The target is a deazaflavin-dependent nitroreductase from Mycobacteriales.

Target sequence: MSEFEATTGQHDITDYDDPDAPWNQAWDEDAGIAGWNDDVIKEFRENSGKVGGAYAGGDLILLTTTGAKSGKRHTTPLGPLYRGETMYVSSFVEDKYPDWWHNIKANPQVTVELRDKTYRATGRVLEGAEYDEFAAWVLAENPLLADFQSKIDRPMPLVVLTLDGEVGAAPAE

Starting minibinder sequence: SKSVADIIREKMEKGELSMADLIMMMQKLAEAIAEGGDLNEVLKKYGFEPLSDEDLKEAKKVVKEFFKKYGIFLNLFDR

Structure prediction before any mutation:
């Protein structure tokens, strides 16, 4: 079995259970969640957006934002959510909004890597009546986010991502 | 003796810990691991008895396994 998997390329997908894998060592040595993100980003980019383990059947994106204060770019792997064809992201962070939320609010121009492509994108932090309408739909359709919202005093973040065009695509003639 | 995973499962079956509670607890535990914080202080807030040093090592593994299954999909990797 093991030689079959090695021969077929089955191991191109990261084996998160391997105790000798770098992210398992980094986790145990204080590299923590930040080191995990770097390894996921590497695997994503090396494998056309495929990351192994629990994500093998689903989409993942890399969201790159511009730091609101630093101006530096920050890349975070995220699981996208959908309302119909509308892509959005949220967060389960209890005590604060995530950095990418703040960054998008300050600079809506972002980059989304999805599968084997990179897109220019616009992030829209939902507010006011638009937030209320969208959040009502989310709470009705996503029991996990509804449960999360019931446990925090702050409105859960909802950011719509619109893919504006592929980076480096030739202009239409 | 009961494992940390068994205690979590039992609390969820009794309705004492929802999935959202679990997600929030796991995130706070991961932050404490990264910053050298007190895991038992986090666990106390979610109704756990203090864990021994041996059981805290198991708890760290449980946190890692949770993030492998759910972390990126649930947007838990960005502060």
């Amino acid at each position: 079995m093991s030689e079959f998997e090695a021969t077929t390329g089955q191991h191109d997908i990261t084996d998160y259970d391997d105790p000798d894998a770098p992210w398992n060592q980094a986790w145990d040595e204080d590299a923590g969640i930040a080191g995990w993100n770097d390894d996921v980003i590497k695997e994503f980019r090396e494998n056309s957006g495929k990351v192994g383990g629990a994500y093998a059947g689903g989409d993942l994106i890399l969201l790159t934002t511009t730091g609101a204060k630093s101006g530096k770019r920050h890349t975070t792997p995220l699981g996208p959510l959908y309302r119909g064809e509308t892509m959005y992201v949220s967060s389960f962070v209890e005590d604060k909004y995530p950095d990418w939320w703040h960054n998008i609010k300050a600079n809506p121009q972002v980059t989304v890597e999805l599968r084997d492509k990179t897109y220019r994108a616009t992030g829209r932090v939902l507010e006011g009546a638009e937030y209320d309408e969208f959040a009502a739909w989310v709470l009705a359709e996503n029991p996990l986010l509804a449960d999360f919202q019931s446990k925090i005093d702050r409105p859960m973040p909802l950011v719509v991502l619109t893919l504006d065009g592929e980076v480096g695509a030739a202009p239409a003639e | 003796s009961k494992s940390v995973a068994d205690i979590i499962r039992e609390k969820m079956e009794k309705g004492e810990l929802s999935m959202a509670d679990l997600i929030m607890m796991m995130q706070k535990l991961a932050e404490a691991i990264a910053e050298g914080g007190d895991l038992n202080e986090v666990l106390k807030k979610y109704g756990f008895e203090p864990l021994s040093d041996e059981d805290l090592k198991e708890a760290k593994k449980v946190v890692k396994e949770f993030f492998k299954k759910y972390g990126i999909f649930l947007n838990l990797f960005d502060r």

All structures and binding effects here are model predictions, and experiments might show something different.

The first mutant is N75Y/R79Q. The binder's loop residue N75 rests on target L78 and hydrogen-bonds to the backbone of G79 and S90, while binder R79 sits near the like-charged target K96. The pair underperforms the parent sequence in silico. Y75 lies against target L60, P77 and L78 without those bonds, Q79 finds no lasting partner, and the binder shifts, breaking the backbone bond between its I72 and target G79. Tyrosine may be too bulky here, though the swaps are not tested apart.

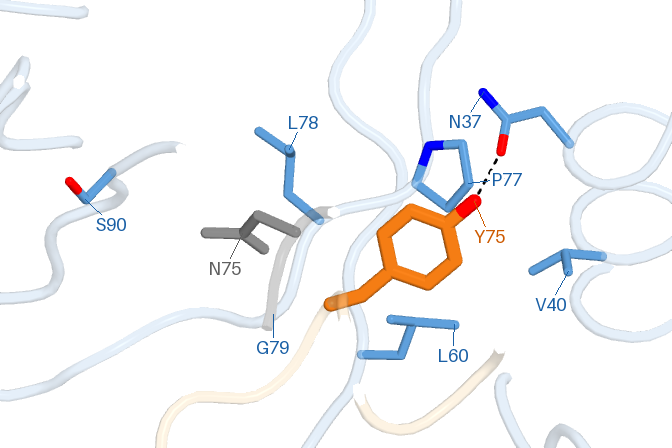
N75Y near target L60, P77, L78, G79 and S90, with the old side chain gray, the new one orange and target residues blue. Here and below, any dashes link polar atoms that lie close in one sampled model; the discussion ignores those that don't recur across predictions.

A30P alters a helix 2 alanine that only grazes target I33. In silico, the mutant underperforms. P30 makes no lasting contact, and the binder moves, gaining contacts elsewhere but again losing the backbone bond to target G79. Proline lacks an amide hydrogen and probably distorts the helix.

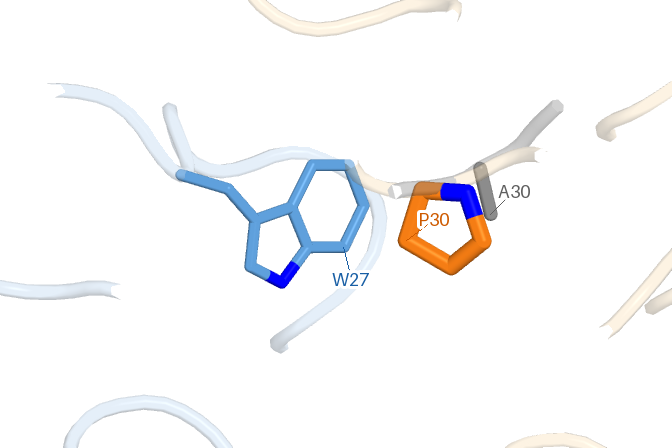
A30P near target W27, with the old binder overlaid on the new pose.

In D21W/Y70F, helix 2 gives up an aspartate that forms a salt bridge with target K151, and helix 4 a tyrosine that brushes target Y55. This mutant underperforms badly in silico, and the model cannot place it with confidence. Losing the charge pair is a plausible cause, but the missing tyrosine hydroxyl could also matter.

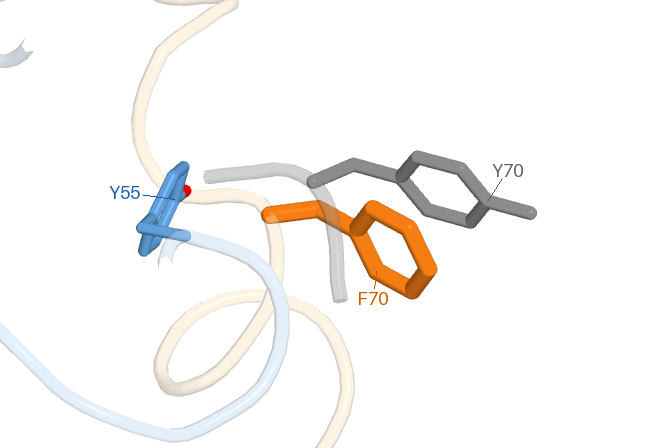
Y70F beside target Y55, with the mutant overlaid on the parent's pose.

L74Q replaces a helix 4 leucine that leans on target F92. The result is severe underperformance in silico. Q74 merely skims target P77 and L78, and the displaced binder loses hydrogen bonds to target K151 and G79. A polar amide is likely a poor substitute for leucine against an aromatic ring.

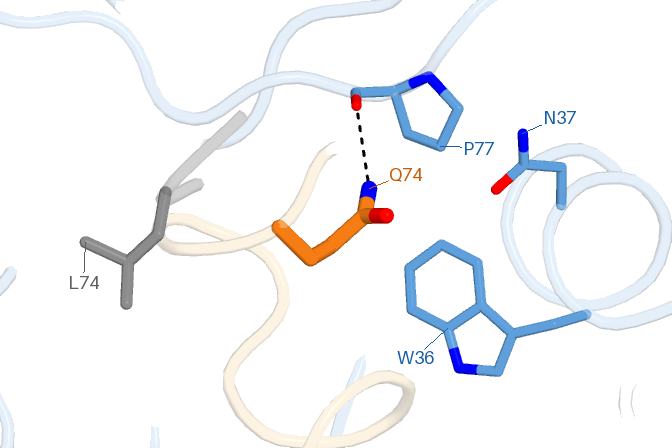
L74Q near target W36, N37 and P77, with the old binder overlaid on the new pose.

Binder I23, in helix 2, touches target F92 and L144. Its swap to methionine, I23M, underperforms in silico. M23 keeps F92 but loses L144, and binder F77 leaves target N37. The branched isoleucine seems to fill this hydrophobic patch better than a flexible, linear chain.

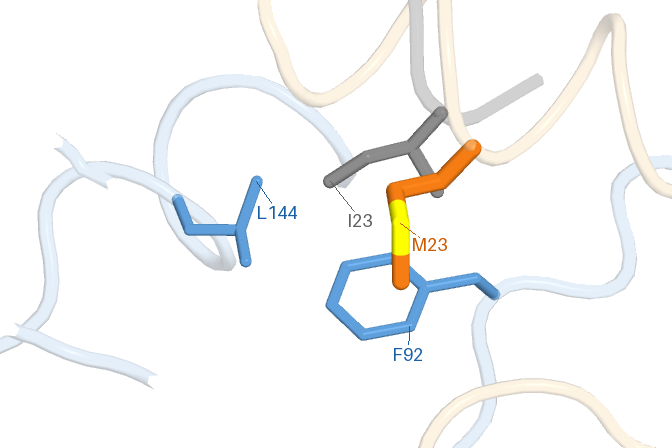
I23M beside target F92 and L144.

A20P/N75S changes the loop asparagine together with helix 2's A20, which nestles against target D147 and F148 and hydrogen-bonds to D147 through its backbone. The mutant underperforms by a wide margin in silico. No reliable binding arrangement emerges. Proline cannot donate a backbone hydrogen bond, which makes it a suspect, although serine may contribute.

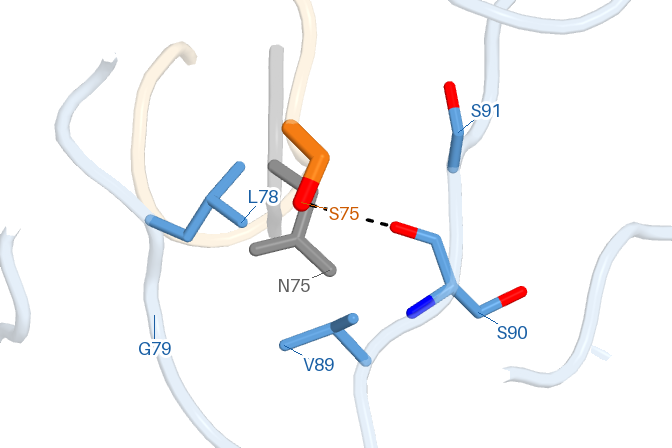
N75S among target L78, G79, S90 and S91.

M19F/K69L replaces a helix 2 methionine touching target L144 and a helix 4 lysine at the fringe of target A54 and Y55. Together the swaps underperform in silico. F19 retains L144 and adds target M1, while L69 just reaches A54. These contacts do not explain the decline.

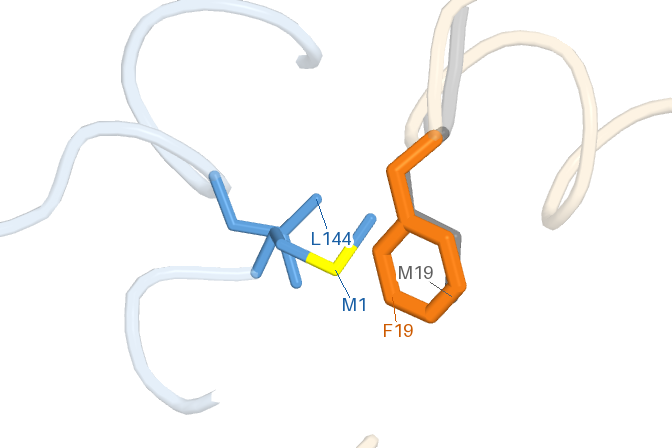
M19F with target M1 and L144.

N75T alone changes the asparagine that bonds to the target backbone at G79 and S90. It performs on a par with the parent sequence in silico and is not kept. T75 stays against target L78 without those hydrogen bonds, and the binder shifts. The bonds therefore appear dispensable, at least with a compact replacement.

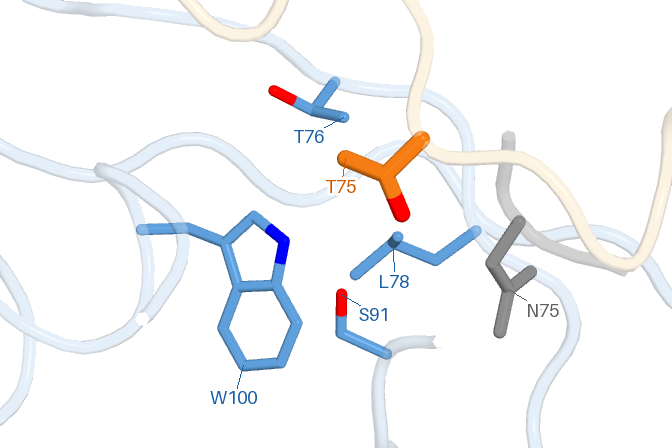
N75T near target T76, L78 and S91, with the old binder overlaid on the new pose.

A20P/M24L pairs the swap beside target D147 and F148 with one a helical turn away, where binder M24 contacts target E94, F148 and K151. In silico this mutant underperforms heavily, with no trustworthy placement. A20P is shared with an earlier mutant that behaved alike, which strengthens suspicion of it without isolating it.

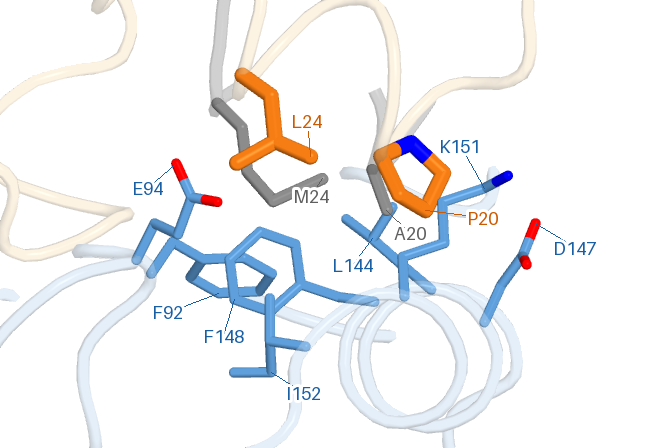
A20P/M24L facing target E94, D147, F148 and K151.

M24P/I72P changes that same methionine and helix 4's I72, which lies among target V40, Y55, L60, P77 and L78 and makes backbone hydrogen bonds with Y55 and G79. The combination greatly underperforms in silico. P24 retains only target E94, and P72 only V40 and L60, without the hydrogen bonds. A proline within helix 2 could be disruptive, but this mutant cannot apportion the blame.

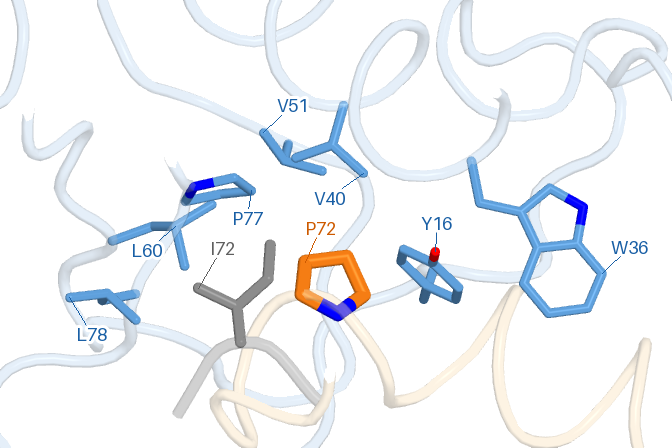
I72P among target V40, L60, P77 and L78.

S18E/I72K puts charges in place of that isoleucine and of the loop serine that hydrogen-bonds to target D147 and K151. The parent sequence outperforms it in silico. E18 forms a salt bridge with K151 but approaches the negative D147. K72 touches target V51 and L60 and bonds to the backbone of G52, giving up G79 and much of the hydrophobic patch. Either repulsion or lost packing could be responsible.

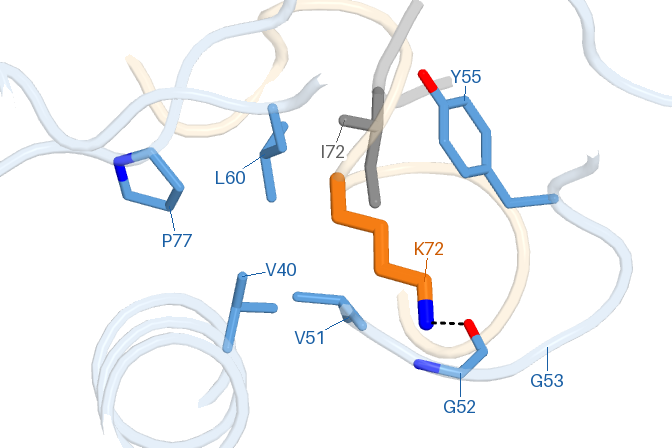
I72K near target V51, G52, Y55 and L60.

L74K/N75W changes the binder leucine on target F92 and the neighbouring asparagine on target L78. The mutant underperforms sharply in silico. K74 moves to target W36, W75 spreads over P77, S90, S91 and F92, and the shifted binder loses its backbone bond to G79. As with L74Q, a polar residue at 74 abandons F92, though tryptophan's bulk may add to the damage.

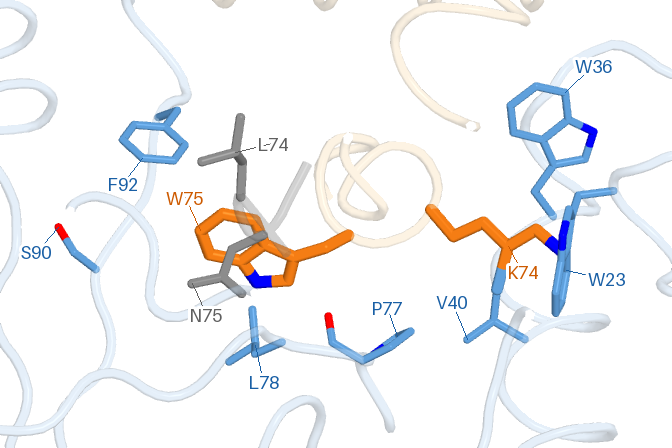
L74K/N75W near target W36, P77, S90 and F92, with the old binder overlaid on the new pose.

A20I/M24R replaces the alanine and methionine that share target F148. It too underperforms drastically in silico. The model finds no convincing way to seat it. Isoleucine may crowd the alanine's site, and arginine may be repelled by target K151, but neither effect is isolated.

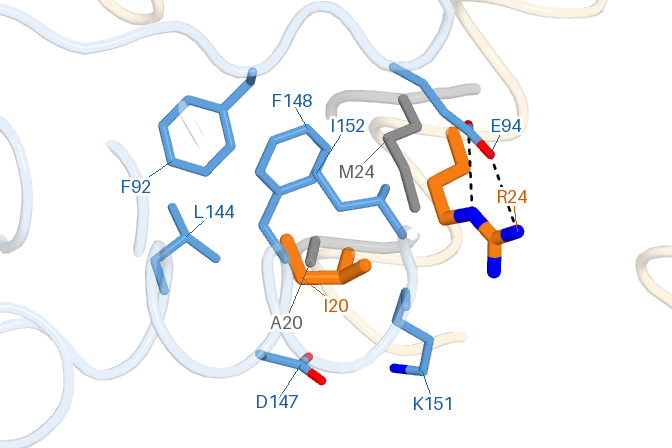
A20I/M24R facing target E94, D147, F148 and K151.

M19E/K69R returns to the methionine on target L144 and the lysine at the edge of target A54 and Y55. This mutant outperforms in silico and becomes the parent sequence. E19 lies against target F4 and hydrogen-bonds to its backbone, despite the nearby negative E3, while R69 lightly contacts target Q10 and H11. Binder I23 also gains target F4, and binder Y70 gains Q10. Engaging the target's N-terminal segment probably helps, though the credit belongs to the pair.

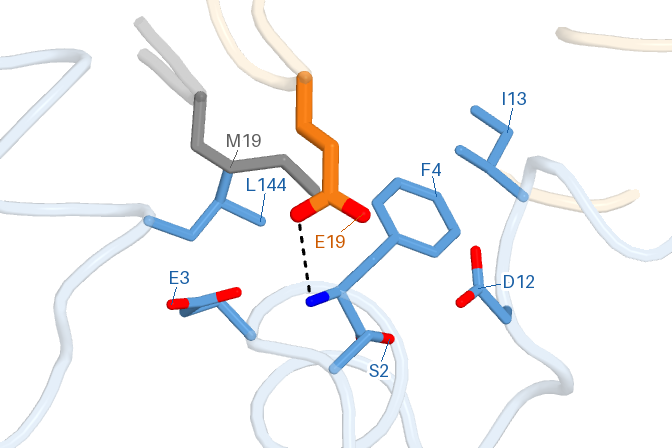
M19E near target S2, E3, F4 and L144.

M24I/E31R changes two helix 2 residues: the methionine against target E94, F148 and K151, and a glutamate that now sits near the like-charged target D95. In silico it outperforms the parent sequence and takes its place. I24 keeps E94 and F148, R31 forms salt bridges with E94 and D95, and binder Q27 settles against target V93 and E94. Turning repulsion into attraction is the likeliest explanation, although isoleucine may contribute.

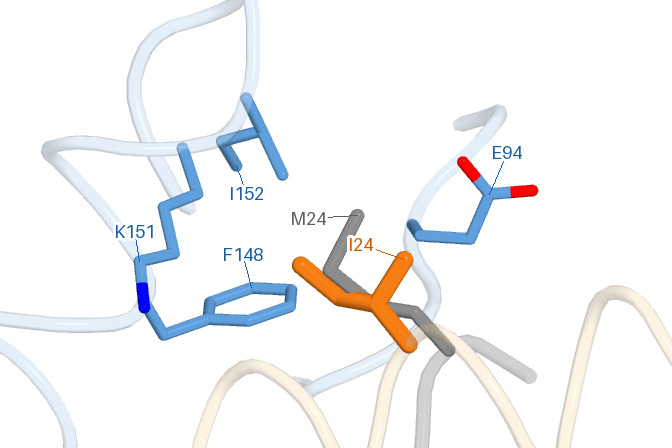
M24I beside target E94, F148 and K151.

I72P is now made alone, where the isoleucine contacts target V40, Y55, L60, P77 and L78 and shares a backbone bond with G79. The mutant outperforms in silico and is kept. P72 preserves that bond, stays against V40, L60 and P77, and adds target W27. Binder M12, E19 and R69 gain target T14, I13 and W23, respectively. The rigid ring may suit the end of helix 4, near the loop. The earlier result with M24P/I72P thus points toward M24P, although the parent sequence has also changed since then.

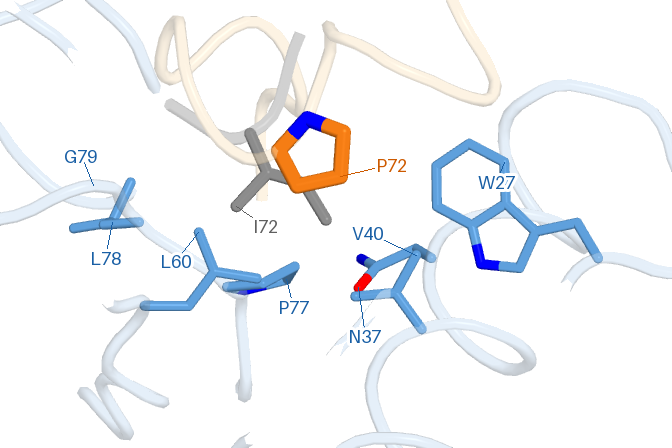
I72P among target W27, V40, L60, P77 and G79.

The best design overall is M19E/M24I/E31R/K69R/I72P. It far outperforms the starting sequence in silico, and its interface is predicted with confidence.

Final sequence: SKSVADIIREKMEKGELSEADLIIMMQKLARAIAEGGDLNEVLKKYGFEPLSDEDLKEAKKVVKEFFKRYGPFLNLFDR

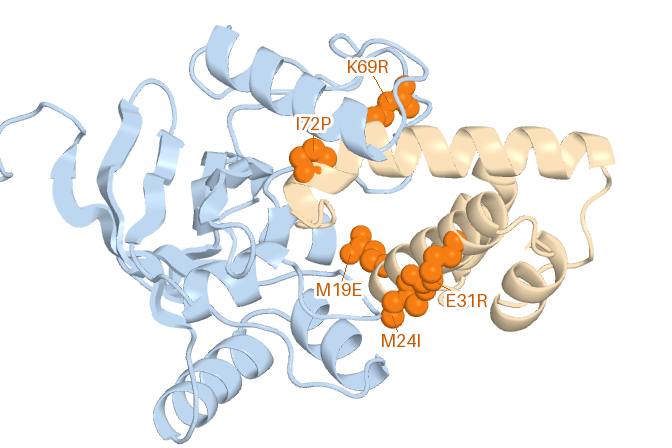
The final complex, with the target pale blue, the binder pale orange and the side chains that differ from the start as orange spheres.

Against this target, the predictions favor an interface carried by helix 2, helix 4 and the following loop. Target F92 is best met by branched hydrophobic residues, binder I23 and L74. Around target D147, F148 and K151, the favored binder has a hydrogen-bonding S18, a small A20, an acidic D21 and a hydrophobic I24, though these were only varied in pairs. The acidic target E94 and D95 suit the binder's positive K28 and R31.

The modelled binder also reaches the target's N-terminal region, with E19 against F4 and I13, and R69 and Y70 against Y16 and W23. Position 72 favors a nonpolar residue, here proline, that covers target V40, L60 and P77 and keeps the backbone bond to G79. Position 75 accepts asparagine or threonine. The predictions argue against proline in helix 2, polar residues at 74 and methionine at 23, and, less certainly, against bulk at 20 or 75 and lysine at 72.